Substitutions in a nanobody against a snail C-type lectin

The target is a C-type lectin domain-containing protein from Biomphalaria glabrata: MKYIQLQLIFLSLEILYLGGQRVNLQIKCRKFGYEMQTLRSATKCLSWNRDNVTFTEAKEHCEANGGFLATFKTEDEVALATTSKIWHFWVGLDDMQSQGMYRWHDDGTIAQNVKDIFKFQDMTRRPISADCASFMPSFSSHILTFCDTKAGFVCEIRAAS

The starting nanobody, numbered sequentially like the target, is: QVQLVESGGGSVQAGGSLRLSCVASGDGIRINKVGWFRQAPGKEREGVAALFNDNGRTYYADSVKGRFTVSLDNAKNTVYLQMNSLKPEDTALYYCAAYLRDADGNPVGEQFDYWGQGTQVTVSA

Here is the predicted structure of the unmutated complex.
């Protein structure tokens, strides 16, 4: 019975920790005027920006508030991005460090299955120059384009690092 | 008044070709970005092809790649979808939608506010 009590104590501590993280993210979101979204896979704190800027300008804007260009990796995250009223917006994925290796801005990991991510491109004929990722809600898909193209952008703040 | 008007739909046998047109009308209006979309009965609308006029890049769904070509005639403010090697699975109502700019380069509307009425493509076996 000590074993079962110990497991209930660990579960209770995990629930308190996760509850505290949600409240801290809520406070941080409100402070910056960002929108909090709760998904099955994650809770995201997002700012939707219509101003048309280059990828680098968007990235610098998001980083100035301690965030990053938002990432949309899972089906429910992509569904959230698809609800946007911004026609075309920058997201946190690019291959600027190493051509053909697209890195997510939130955790620095290399994107896998890029042909599933960029559904409307032939990834076997990718451009030689570094490409930046954007999202088009009307296509429910990420799009690679030149990084000096002007587009809207979405910033994300995360509670813990 | 700003309008997008599709044309060129019709009935064709499998293996045939059609060319769809989408004309953007309005004084000083130009196409900045354009997409072709389709919706078959009982299915969700899906993107087919897109063209970004500012950098010339085109995008295609896997199901149409190598068979469909999107192009733009800036002088006529007209986007085309050339559809070759048509299959019964291509049967759908086809729409164009655009992000437009005025003569000063300012956006007209806020997103894909401008859609055509659609043109029917029917491909028989």

All structures and outcomes here are computed predictions, judged at the binding interface, rather than measurements.

What does Gly35Asp do in the nanobody's CDR1, where the glycine has no steady contact with the target? The mutant ranks lower than the starting sequence, which remains the working design. It cannot be placed reliably on the target, so one can only suspect that a charged side chain fits poorly where there was none.

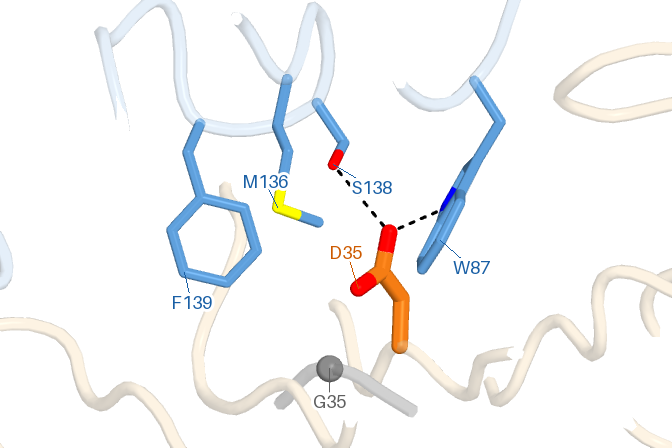
Gly35Asp, with the old residue in gray, the new one in orange, and target Trp87, Met136, Ser138 and Phe139 in blue. Throughout, dashed lines are the polar contacts of just the one model drawn; the text follows the consensus of the predictions, so the two can differ.

Asp54 in the binder's CDR2 only grazes target Thr149, so what comes of removing its charge with Asp54Asn? Predicted affinity is lower. No dependable model of the complex emerges, and that faint contact does not explain the loss.

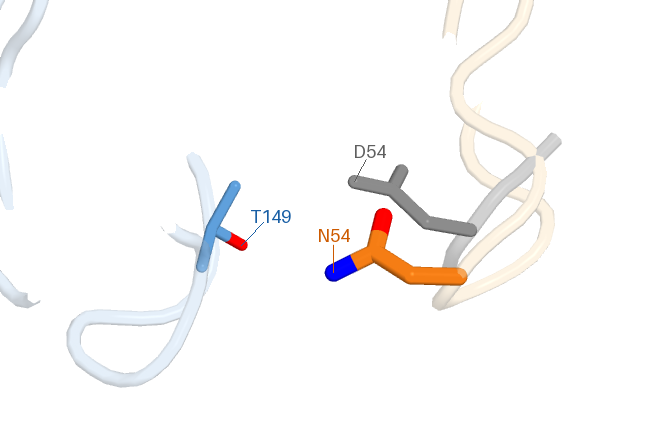
Asp54Asn beside target Thr149.

Binder Ala50, also in CDR2, rests against target Phe139; how does Ala50Phe fare? It ranks worse. The mutant's placement is uncertain, but a phenyl ring may be too large for a space that suits a methyl group.

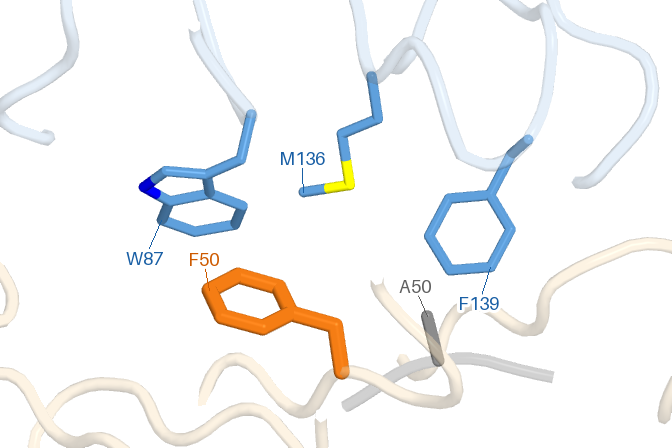
Ala50Phe with target Trp87, Met136 and Phe139.

What about Tyr99His in CDR3, where the tyrosine lightly brushes target Asn52 and Trp87? The ranking is about the same, and the substitution is not kept. Histidine's contacts cannot be assigned, though one polar ring may stand in for another when the contact is so light.

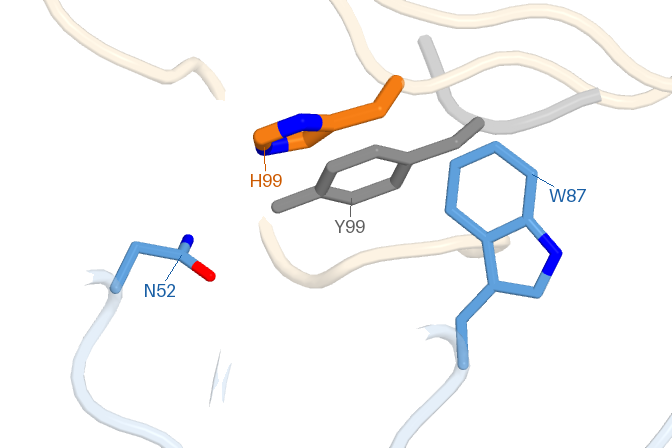
Tyr99His with target Asn52 and Trp87.

Binder Asn55 hydrogen-bonds to target Thr145 and Thr149 and lies against target Phe146, while binder Phe112 leans on target Trp87. What follows from Asn55Ser/Phe112Tyr? Predicted affinity is essentially unchanged, and the working design stays as it is. There is no trustworthy bound structure. Both substitutions may be tolerated, since one stays polar and the other aromatic, or their effects may cancel.

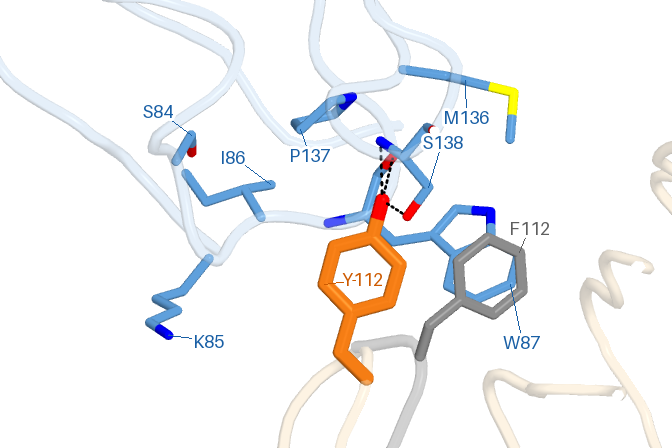
Phe112Tyr with target Lys85, Ile86, Trp87 and Ser138 among the residues drawn.

How does Asp54Ala do, cutting the side chain that skims target Thr149 down to a methyl group? It is predicted to impair binding. The way this mutant sits on the target is unresolved, and so is the cause.

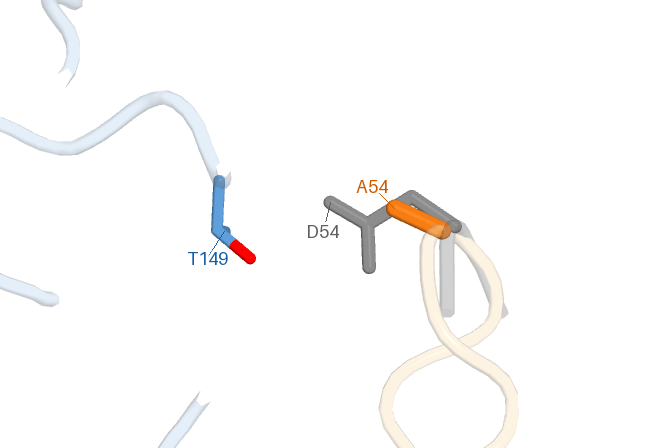
Asp54Ala laid onto the working design's pose, near target Thr149.

What if Ala50Tyr puts a phenol in place of the methyl group touching target Phe139? This mutant ranks lower and has no reliable placement. With both phenylalanine and tyrosine disfavored, crowding is a reasonable inference.

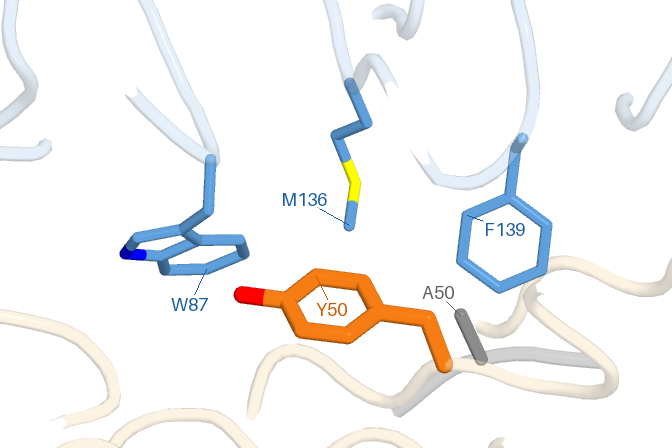
Ala50Tyr with target Trp87, Met136 and Phe139.

Binder Phe52 nestles against target His88, Met136 and Ile143, and binder Asn55 bonds to target Thr145 and Thr149. What is the effect of Phe52Tyr/Asn55Asp? The pair ranks worse, and its contacts are uncertain. Burying a new hydroxyl could be costly, as could trading an amide's hydrogen-bond donor for a negative charge, but the two effects cannot be separated.

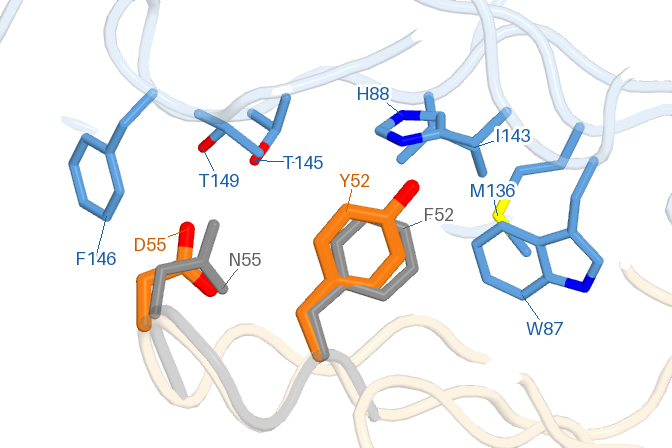
Phe52Tyr/Asn55Asp laid onto the working design's pose, with target residues including His88, Met136, Ile143, Thr145 and Thr149.

Tyr59 in the binder's CDR2 touches target Phe120, Gln121 and Ile143 and hydrogen-bonds to the backbone of target Leu144. Where does Tyr59Thr leave the design? Its predicted affinity is lower. The model is too uncertain to show why, but threonine is probably too short to reach the same partners, even though it also carries a hydroxyl.

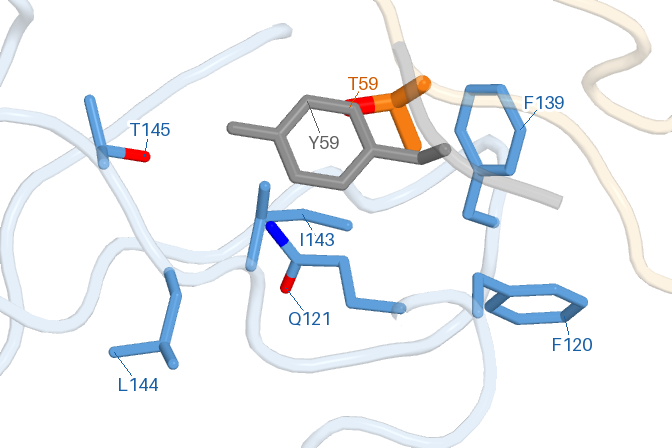
Tyr59Thr with target residues including Phe120, Gln121, Ile143 and Leu144.

What happens when Asp54Arg reverses the charge at the glancing contact with target Thr149? The mutant ranks lower, with no convincing bound arrangement. Amide, small and positive replacements all trail aspartate in the starting sequence, for reasons the contacts do not reveal.

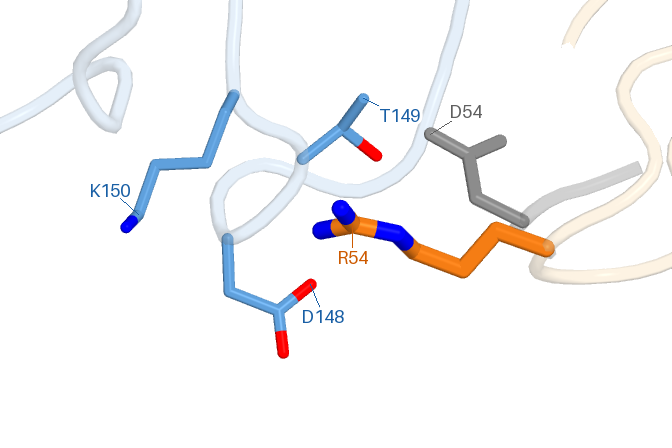
Asp54Arg laid onto the working design's pose, near target Asp148, Thr149 and Lys150.

Binder Arg57 in CDR2 lies against target Phe146, and binder Glu110 in CDR3 forms a salt bridge with target Arg50. How does Arg57Leu/Glu110Asp compare? It ranks far higher and becomes the working design. Leu57 contacts target Pro127 and Thr145 as well as Phe146, Asp110 keeps the salt bridge, and binder Lys65 now meets target Gln121. A branched hydrocarbon plausibly suits the proline and phenylalanine patch better than a long charged chain does, but the substitutions arrive together and neither can take the credit alone.

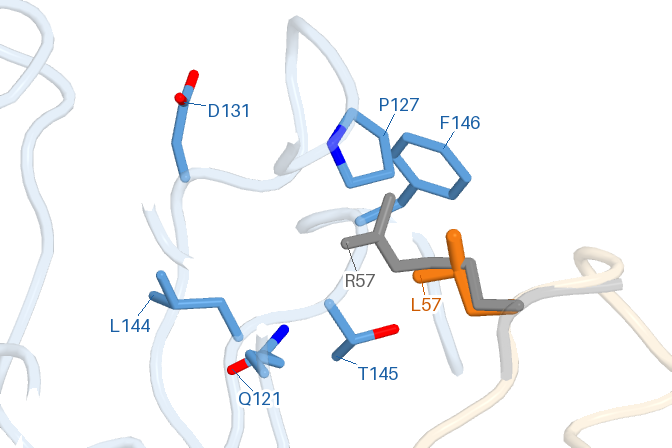
Arg57Leu with target Pro127, Thr145, Phe146 and their neighbors.

In this working design, binder Gln111 in CDR3 presses against target Ile86 and Trp87 and hydrogen-bonds to the latter's backbone. What does Gln111Val do? Predicted affinity is far lower. Valine touches both residues but makes no hydrogen bond, and binder Leu57 loses contact with target Pro127. This suggests that nonpolar packing cannot replace the amide's bond.

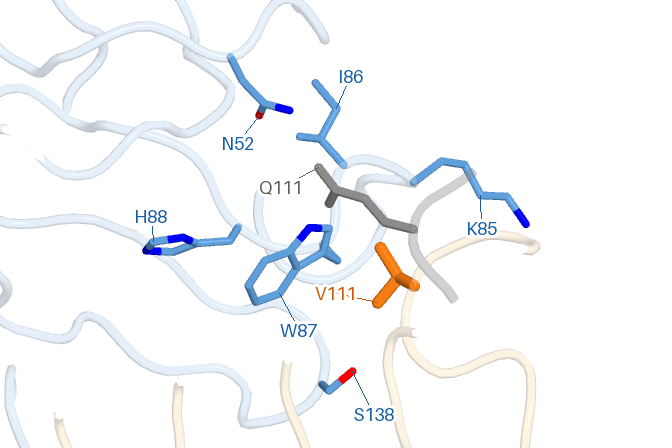
Gln111Val with target Ile86, Trp87 and surrounding residues.

Binder Asp54 still only grazes target Thr149, so how does Asp54Ala fare alongside Leu57 and Asp110? It ranks better and is carried forward. Alanine has no steady target contact, but binder Lys33 gains contact with target His88 and a hydrogen bond to the backbone of target Lys150, while binder Ala50 reaches target Met136. The benefit may be indirect, through a small resettling of the interface. The same substitution ranks lower in the starting sequence, so its effect depends on the rest of the design.

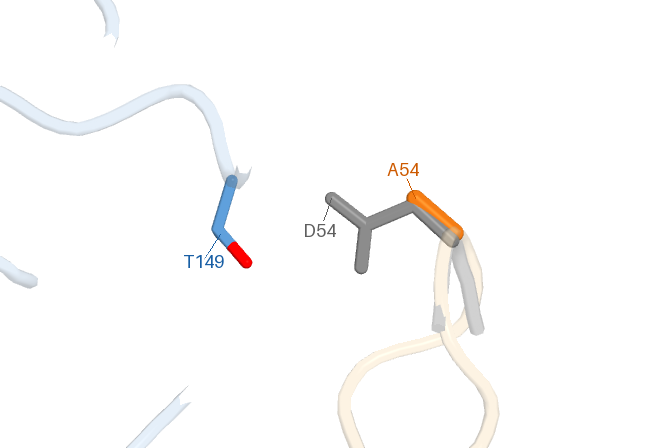
Asp54Ala beside target Thr149.

What comes of Arg101Asn in CDR3, where the arginine just brushes target Asn52? It is predicted to improve binding and joins the working design. Asparagine makes no lasting contact with the target, and binder Phe112 loses its contact with target Ser138. Neither observation accounts for the gain.

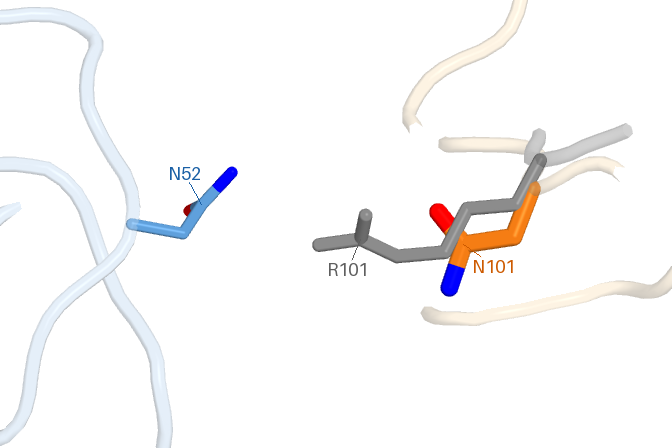
Arg101Asn beside target Asn52.

How does Gln111Leu fare, with a nonpolar side chain replacing the glutamine that lies on target Ile86 and Trp87 and bonds to the backbone there? The mutant ranks far worse. Leucine touches target Lys85, Trp87 and Pro137 but cannot make that bond. Binder Tyr59 gains contact with target Phe120, while binder Lys33, Ala50 and Phe112 lose their links to target Lys150, Met136 and Lys85, respectively. As with valine, the missing amide is the likely cause.

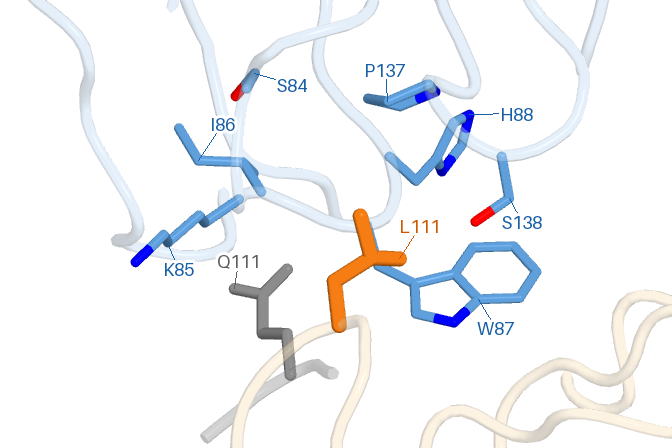
Gln111Leu with target residues including Lys85, Ile86, Trp87 and Pro137.

Binder Tyr99 now hydrogen-bonds to target Asn52 and sits against both it and target Trp87. What is the result of Tyr99Trp? It is predicted to impair binding greatly. Tryptophan touches only target Asn52, without the hydrogen bond. Binder Gln111 loses contact with target Ile86, and binder Lys33 trades its packing against target His88 for a hydrogen bond. The larger ring apparently cannot serve both of tyrosine's partners.

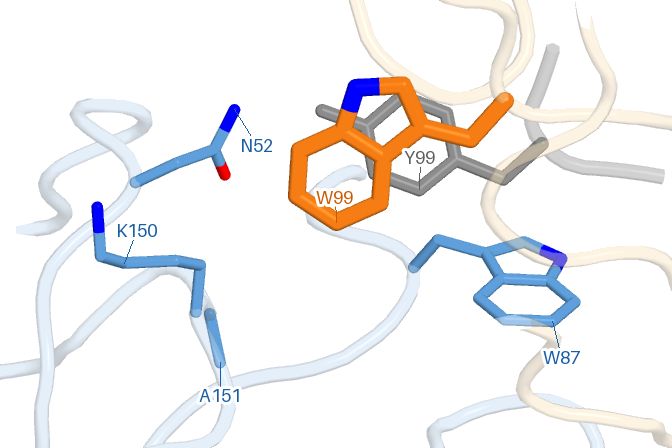
Tyr99Trp with target Asn52, Trp87, Lys150 and Ala151.

What if Tyr99Asn puts a small amide in place of the same ring spanning target Asn52 and Trp87? This mutant ranks far lower. Asparagine touches target Trp87 but loses Asn52. Binder Lys33 gains a bond to target His88 and binder Tyr59 meets target Phe120, while binder Ala50 and Phe112 part from target Met136 and Lys85. Both this mutant and the tryptophan lack the bond to target Asn52, which points to tyrosine's reach and hydroxyl. The neutral result for histidine comes from a design in which that bond has not formed.

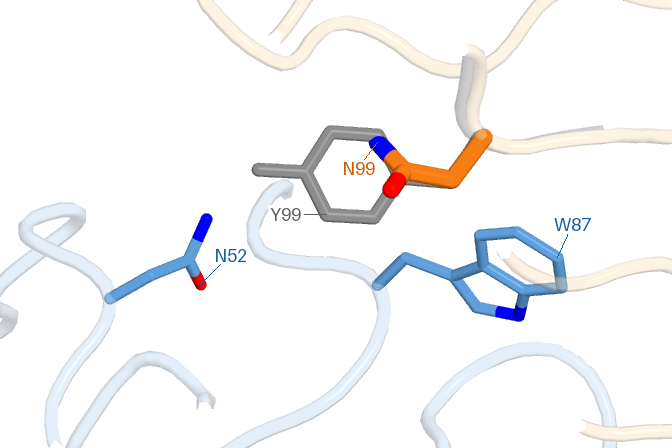
Tyr99Asn with target Asn52 and Trp87.

How does Phe52Met do, swapping the ring against target His88, Met136 and Ile143 for a flexible nonpolar chain? Predicted affinity is far lower. Methionine keeps target His88 and Ile143, but both it and binder Ala50 lose target Met136. Binder Lys33 also loses its bond to target Lys150, although binder Phe112 regains target Ser138. The ring's shape and rigidity probably matter as well as its nonpolar character.

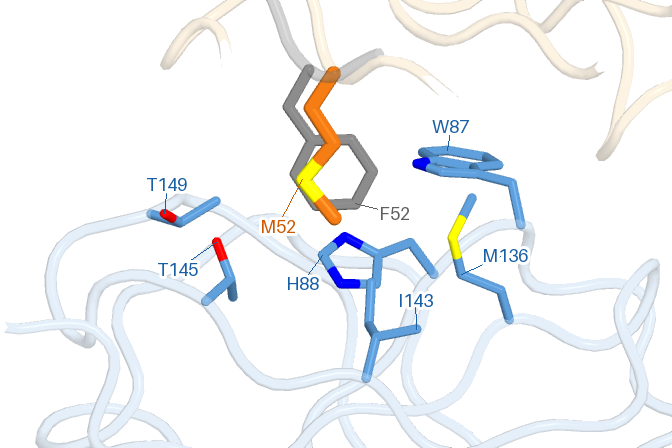
Phe52Met with target His88, Met136, Ile143 and nearby residues.

The best design overall carries Asp54Ala/Arg57Leu/Arg101Asn/Glu110Asp. It ranks far higher than the starting nanobody, and its interface is predicted with confidence. Its sequence is: QVQLVESGGGSVQAGGSLRLSCVASGDGIRINKVGWFRQAPGKEREGVAALFNANGLTYYADSVKGRFTVSLDNAKNTVYLQMNSLKPEDTALYYCAAYLNDADGNPVGDQFDYWGQGTQVTVSA

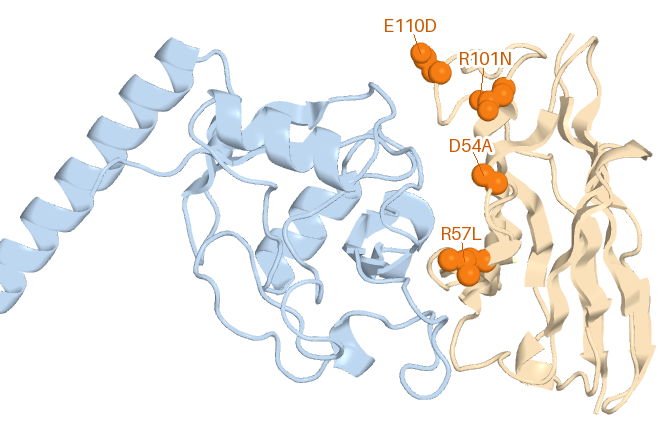
The whole final complex, with the target in pale blue, the binder in pale orange and the side chains that differ from the start as orange spheres.

Against this target, the predictions favor closely fitted nonpolar side chains in the binder's CDR2: a small Ala50 against target Met136 and Phe139, the Phe52 ring against target His88, Met136 and Ile143, and Leu57 against target Pro127, Thr145 and Phe146. Leu57 is supported only together with binder Asp110, whose salt bridge is not among the final contacts. The binder's framework extends this surface, with Phe37 on target Ser138 and Phe139, Tyr60 and Ala61 at target Phe120, and Lys65 at target Gln121.

They also favor surrounding target Trp87 with binder Lys33, Tyr99, Gln111 and Phe112, and keeping polar groups that reach specific partners. The strongest cases are the Gln111 amide, bonded to the backbone of target Trp87, and Tyr99, bonded to target Asn52. Binder Lys33 and Tyr59 add bonds to the target backbone, and binder Asn55 bonds to target Thr145 and Thr149. Uncharged Ala54 and Asn101 are preferred in the binder despite making no steady contact, although Ala54 ranks higher only once Arg57Leu/Glu110Asp is present.

In the binder, the predictions argue against aspartate at position 35, aromatic rings at 50, methionine at 52, the Phe52Tyr/Asn55Asp pair, threonine at 59, tryptophan or asparagine at 99, and nonpolar replacements for the glutamine at 111.